# Side chains at the interface of a GAF domain and a minibinder

The target was a GAF domain-containing protein from Hyphomicrobiales, and the sequence used may be just one domain of it.

Target sequence: MNVHNHPEPVPPASQMAVLPFLSAIEGLLSADPVDRLRLTIHRIMNREGQEFLQQVCPYLPLTDASKATGGRTFPVNEGIMGAAYESQKIYRTGYHVSDDALQQALEGQQTKAKSWLAMPFLGPDDQVVLILFAECNTLNYFADDDRIGQIVAMAKGFCRLHDYLQDSPFANLRNFPLHKGKPNRDGGGAFGVQEPIDRELPKFNSLTSFNYEAAAA

The starting design was a 93-residue minibinder: MKEEKLLMLLGLKYIKAFAGFLDDDQFIRFLKNHKKVMKFKMGEYFDEEIEELYEKLIKIAKKSKKNSESEEKKLKKVFKVLKKFKKKYLKSN

The two are predicted to dock like this:
Amino acid sequence: MNVHNHPEPVPPASQMAVLPFLSAIEGLLSADPVDRLRLTIHRIMNREGQEFLQQVCPYLPLTDASKATGGRTFPVNEGIMGAAYESQKIYRTGYHVSDDALQQALEGQQTKAKSWLAMPFLGPDDQVVLILFAECNTLNYFADDDRIGQIVAMAKGFCRLHDYLQDSPFANLRNFPLHKGKPNRDGGGAFGVQEPIDRELPKFNSLTSFNYEAAAA
Amino acid sequence: MKEEKLLMLLGLKYIKAFAGFLDDDQFIRFLKNHKKVMKFKMGEYFDEEIEELYEKLIKIAKKSKKNSESEEKKLKKVFKVLKKFKKKYLKSN
């Protein structure tokens, strides 16, 4: 976590590509009552044969504190995002009848959050390339399948728009680096309250490797 | 092409796409959120004309909600504003 999780530079093209999408997800979600929603997206990166997740953007909603969170790295096999990565499935907090039922199921975990979502995006070779992460303090927020469906629909639209832009002057700005390597298996899994669901994932069909230094223009 | 210019042009494409996907409340919130993010990333290149763009779009969506306007009427107004801004922006940048 510590040394390998120090913030590292994020390709500007990656941030430019995802920030409008994350802003739209925030708009979609915050139109309904929700307590302390936080969301961001992570890309897969590789260093010395190990894969890591890198937070591409600050947490949204954007605050002075959240501005510093962009670029942080995490083990690829840790928590709900690790579960989504390994399984290639959307993970979300399932339904609980009450706050007490959720707290019992959390078994002493120290968290104010009550709902989590991790949604992987596939690249052309059916490898995970991005993971959308969201959490909030509202019970059963991501247990709502219609809400998940809306997020998936928007994510698929984002992938299609990105694929379309590959044939334009913006191509160098839309590339996400595809990384290969062996997963780090040492992290923890998802909490027991976080469950996989079967749903077609958003997928990029035209996502090419990206030389970080060459694309800075 | 400068990074800030590309960020703005790409932003316009996403605003256009999400105007058709989001309802009026969601779109207003998206615009406010996206404005904050664009201000953060563009810094000094986020000027008064860009500020005015967001104000115009938010007004269109608020008026559409208040008057229960059709989606088609709202989108026509949004697309006109985006097209006009893009032309002016490209001349200046």

The site was largely helical and hydrophobic. The binder's first helix lay across target residues including M16, P20, F21, M154, L161 and F170, while its second ran past Q15, L19, S23, E26 and the loop residue L62.

None of these binders was made or assayed, so every structure and outcome here is a computed prediction. Each candidate carried one or two swaps in the binder and was compared with the template, meaning the best design up to that point.

## 1. M1L and Y14W

The short version for M1L with Y14W: likely worse predicted binding. Binder M1 had only grazed target A217, and leucine found no steady partner. W14 kept the tyrosine's contacts with target P20, F158 and L161 and added L165, but elsewhere binder E3 lost target M16 and binder R29 lost target S30. The larger ring may have nudged the helices, though its effect was not isolated.

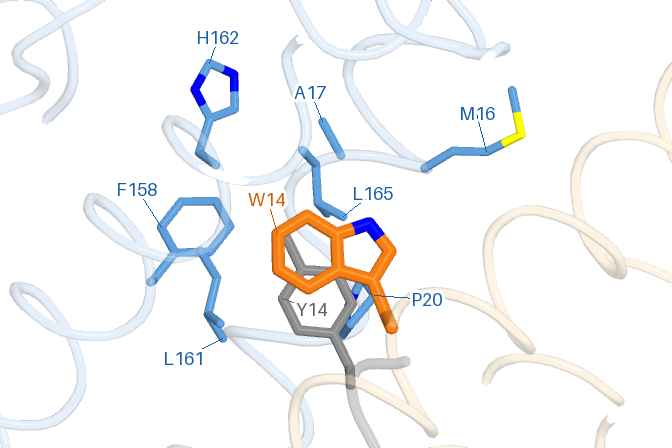
Y14W beside target P20, F158, L161 and L165, with the old side chain gray, the new one orange and target residues blue. Each close-up shows one of several predicted models, with close polar atoms joined by dashes; only those that persist from model to model count as bonds in the text.

## 2. R29M and F40I

Under R29M and F40I, modelled binding to the target was worse. Binder position 29 traded target S30 and A31 for E26 and G27, while I40 kept target K67 but no longer reached L62. The whole binder shifted, and its first helix gained some contacts while losing others, including those with target P12. Either swap could have prompted the move.

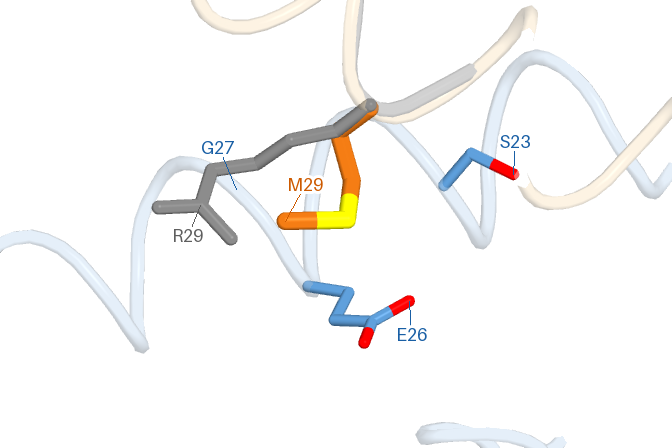
R29M near target S23, E26 and G27, with the old binder laid onto the new pose.

## 3. F18N

F18N left the binder's predicted hold on the target far looser than the template's. Binder F18 had rested against target F21 and A24; with asparagine, the binder could not be placed reliably. A small polar amide was probably a poor substitute for a ring on this hydrophobic patch.

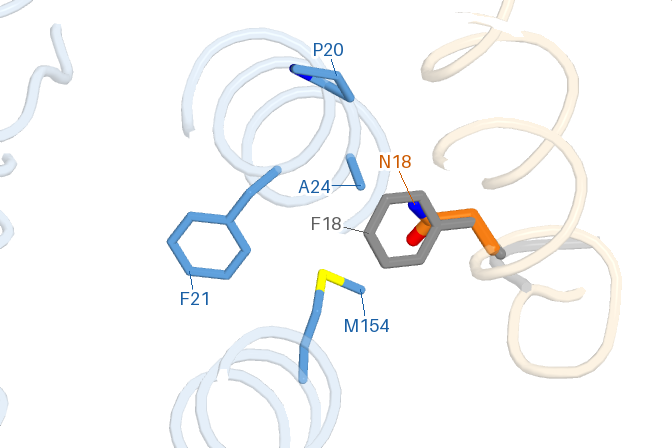
F18N near target P20, F21, A24 and M154, with the variant laid onto the earlier design's pose.

## 4. R29F and K41L

The computed outcome of R29F with K41L was a greatly destabilized complex. Binder R29 had lain against target S30 and A31, and binder K41 had hydrogen-bonded to target Q15 while leaning on L19. Neither new side chain could donate a hydrogen bond, which may have mattered, but no dependable binding arrangement emerged to inspect.

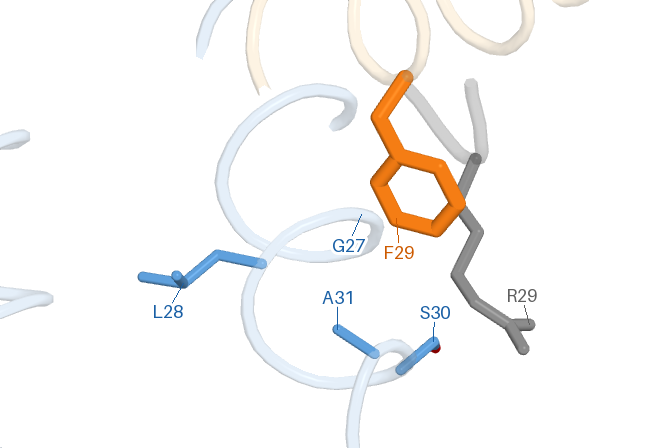
R29F beside target G27, L28, S30 and A31.

## 5. L10K and Y14I

Taken together, L10K and Y14I appeared to disfavor predicted binding strongly. Binder L10 had touched target M16, and binder Y14 had covered target P20, F158 and L161. The candidate's position was uncertain. Putting a charge against methionine and removing a flat ring were both plausible causes.

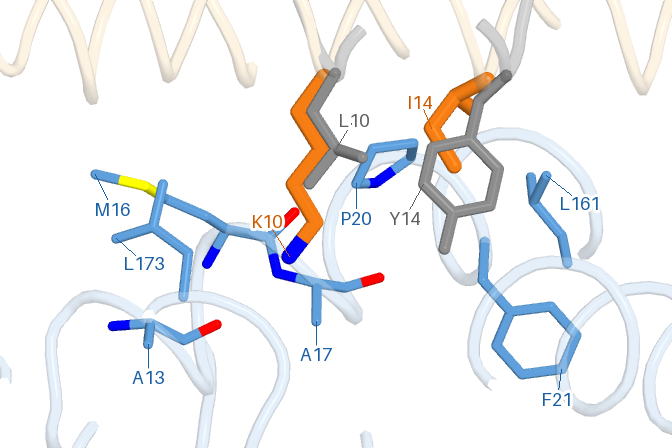
L10K and Y14I near target M16, P20 and L161, with the variant laid onto the earlier design's pose.

## 6. F40Y and K41E

The short version for F40Y with K41E: binding was expected to be much worse. Binder F40 had met target L62 and K67, and the candidate had no trustworthy placement. Tyrosine added only a hydroxyl, whereas glutamate reversed binder K41's charge and removed the amine that bonded to target Q15. The latter seemed the likelier cause, without being separated.

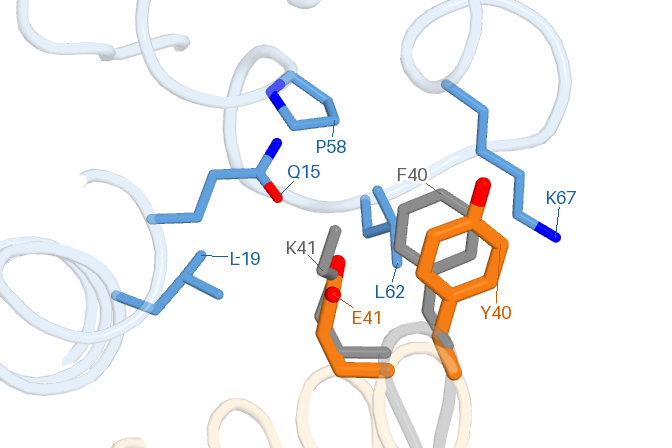
F40Y and K41E among target Q15, L19, P58, L62 and K67.

## 7. N33F

Under N33F, computed binding was far worse. Binder N33 had sat against target S23 and hydrogen-bonded to E26, and with phenylalanine the binding geometry became unclear. This polar spot probably suited a compact amide better than a bulky ring unable to make that bond.

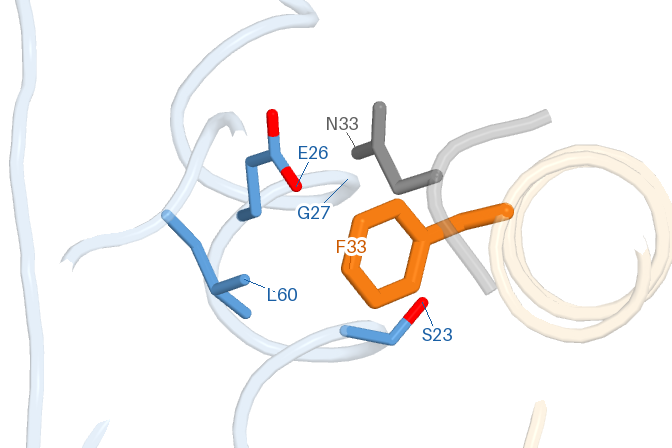
N33F beside target S23, E26, G27 and L60.

## 8. M1T and L9H

M1T and L9H left the modelled hold on the target looser. Threonine gave up binder M1's faint contact with target A217, while H9 touched target F170 just as leucine had. A more polar neighbor may have suited F170 less well, but the contacts did little to explain the decline.

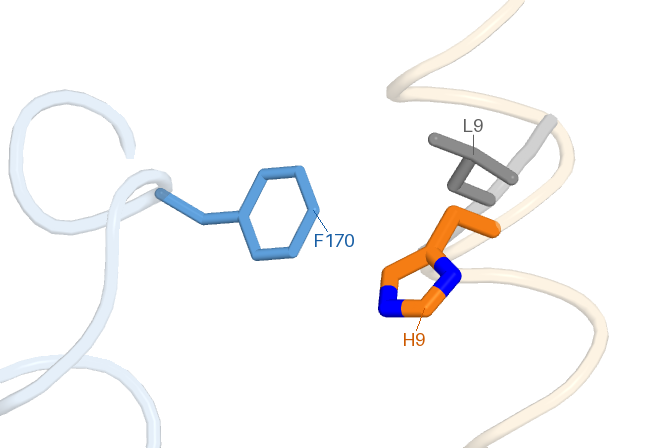
L9H next to target F170.

## 9. L9I and F18M

L9I with F18M was predicted to destabilize the complex severely. Binder L9 had contacted target F170, and binder F18 target F21 and A24; neither replacement could be located with confidence. Methionine stayed hydrophobic, so alongside F18N this suggested that the ring's shape mattered too, although L9I could have contributed.

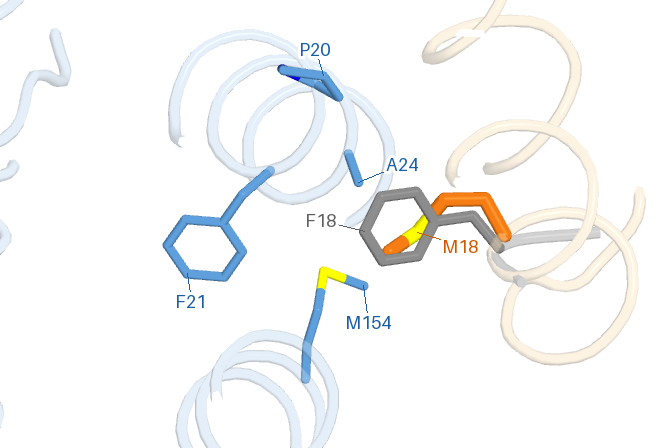
F18M near target P20, F21, A24 and M154, with the variant laid onto the earlier design's pose.

## 10. E3I and A17F

Taken as a pair, E3I and A17F appeared to favor binding in the model. Binder A17 had had no steady partner, but phenylalanine reached target G157 and L161. Glycine has no side chain, which plausibly left room for the ring. I3 only brushed target P12 and M16, where glutamate had sat more firmly, and binder L6 lost target F170. The new ring was the more obvious explanation, though neither swap was tried alone. Both entered the template.

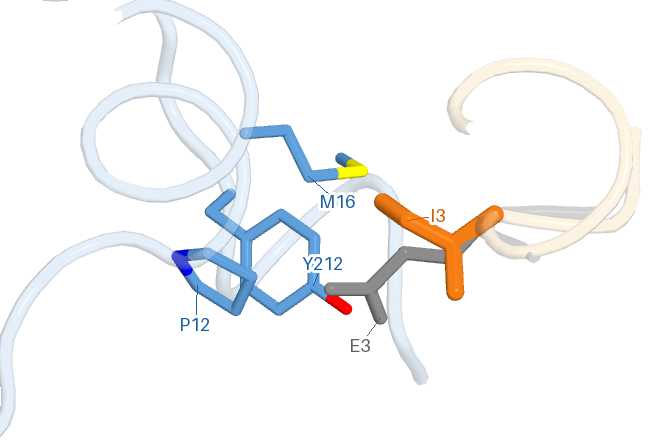
E3I near target P12, M16 and Y212.

## 11. R29F and F40D

The short version for R29F with F40D: a steep drop in predicted binding. In the updated template, binder R29 hydrogen-bonded to the backbone of target S30, a bond phenylalanine could not make. Aspartate replaced the binder ring that touched target L62 and K67 with a short, charged group. Either loss might explain why the binder found no convincing position.

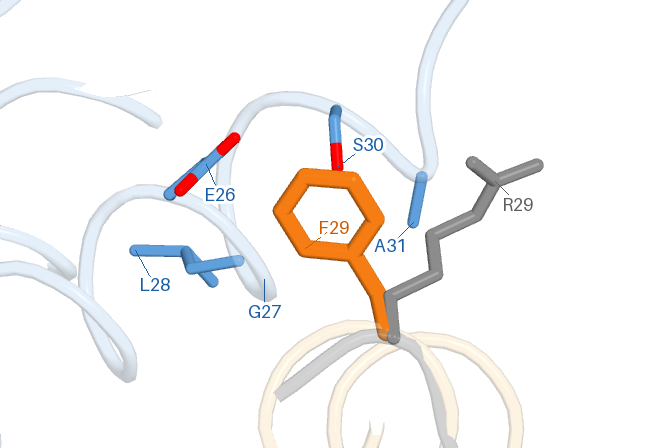
R29F near target G27, S30 and A31, with the variant laid onto the earlier design's pose.

## 12. F21M and L22F

Under F21M and L22F, modelled binding was much poorer. Binder F21 had covered target A153 and M154, with binder L22 against target L28 and M154. The candidate's placement was unresolved. Since both positions stayed hydrophobic, shape was probably the problem at one or both.

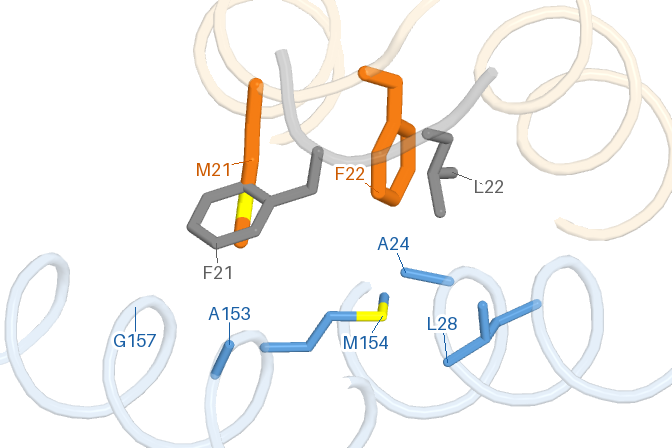
F21M and L22F among target A24, L28, A153, M154 and G157.

## 13. K41F

K41F left the predicted grip on the target far looser, with no reliable docking arrangement. Binder K41 had offered an amine to target Q15 and a flexible carbon chain to L19. Phenylalanine, like leucine and glutamate earlier, could not donate that hydrogen bond, a likely common thread, and here the swap stood alone.

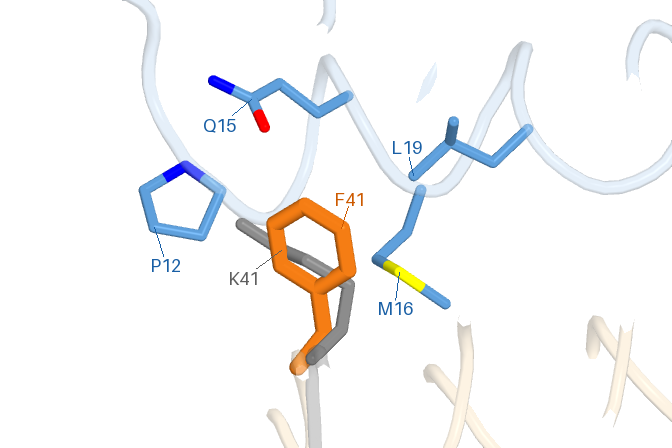
K41F beside target P12, Q15, M16 and L19.

## 14. L9Q and L22I

The expected outcome of L9Q with L22I was a much less stable complex. Binder L9 had no steady contact in this template, whereas binder L22 met target L28 and M154. Isoleucine branches closer to the backbone and might have fitted this binder loop poorly, but with the candidate's position in doubt, the contacts could not settle it.

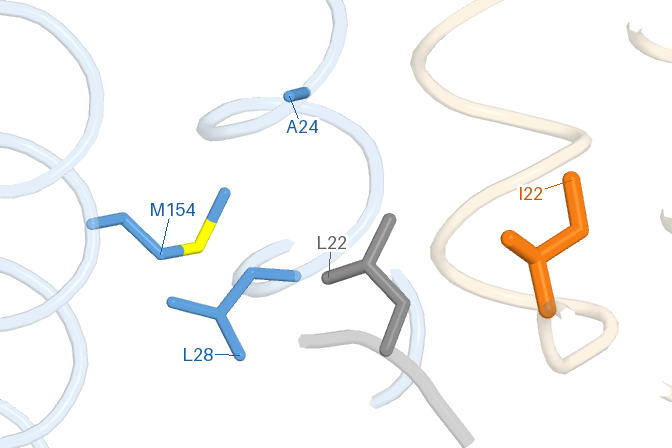
L22I near target A24, L28 and M154, with the variant laid onto the earlier design's pose.

## 15. F40W

Taken on its own, F40W appeared to favor computed binding. The binder's new tryptophan kept target L62 and K67 and also reached P58, so its broader ring probably covered the target loop more fully. Earlier candidates with isoleucine, tyrosine or aspartate here had all carried a second swap, making them less clear tests. F40W joined the template.

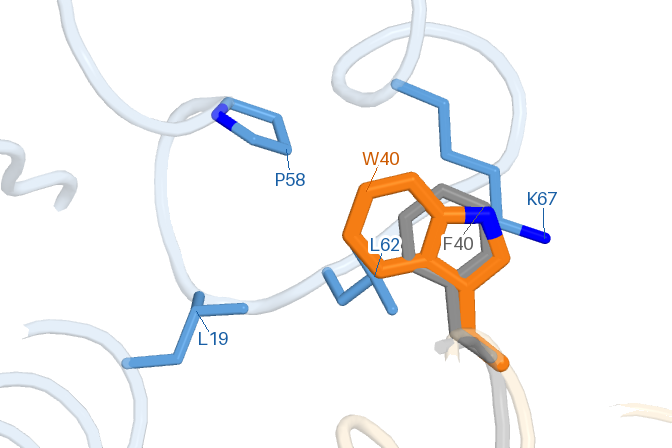
F40W among target L19, P58, L62 and K67.

## 16. L7F and Y14H

The short version for L7F with Y14H: likely better predicted binding. Binder L7 had touched only target M16, while phenylalanine also spread over P12 and A13. H14 kept target P20 and L161 but gave up the tyrosine's contact with F158 and its hydrogen bond to the backbone of target A17. Binder K41 also gained target M16. Wider coverage by F7 may have outweighed those losses, though the swaps were not separated. Both were kept.

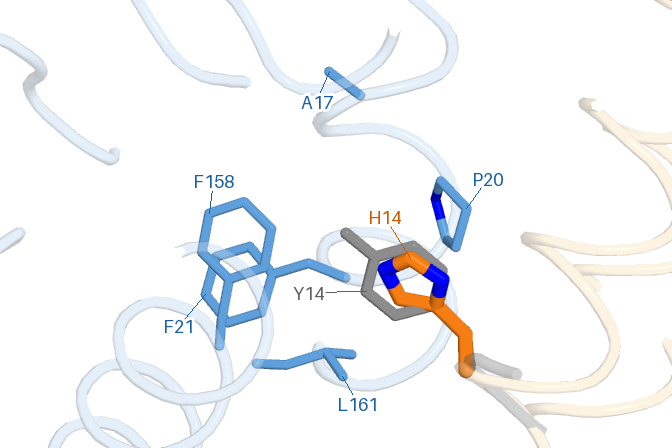
Y14H near target A17, P20, F21, F158 and L161.

## The resulting design

The best design overall combined E3I, L7F, Y14H, A17F and F40W. Its predicted binding was far better than the starting design's, and its interface was modelled with confidence.

Final sequence: MKIEKLFMLLGLKHIKFFAGFLDDDQFIRFLKNHKKVMKWKMGEYFDEEIEELYEKLIKIAKKSKKNSESEEKKLKKVFKVLKKFKKKYLKSN

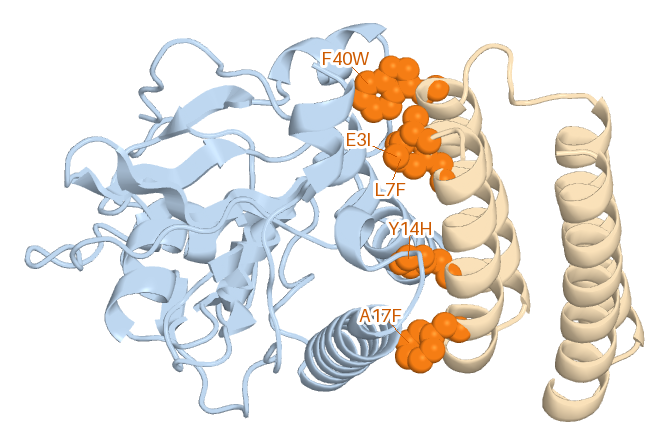
The whole final complex, with the target pale blue, the binder pale orange and side chains that differ from the start as orange spheres.

## What this target wants from a binder

The predictions favored aromatic rings on the target's hydrophobic surfaces. The clearest cases were binder F18 against target F21 and A24, and binder W40 against target P58, L62 and K67. Binder F7 over target P12, A13 and M16, and binder F17 over target G157 and L161, had support only from paired swaps. The same caution applied to keeping binder F21 and L22 around target M154, and to histidine at binder position 14.

At polar spots, the predictions favored hydrogen-bond donors: binder N33 for target E26, binder K41 for target Q15 and, less certainly, binder R29 for the backbone of target S30. They argued against replacing those donors with hydrophobic groups, giving up the ring at binder position 18, or assuming that one hydrophobic side chain could stand in for another regardless of shape.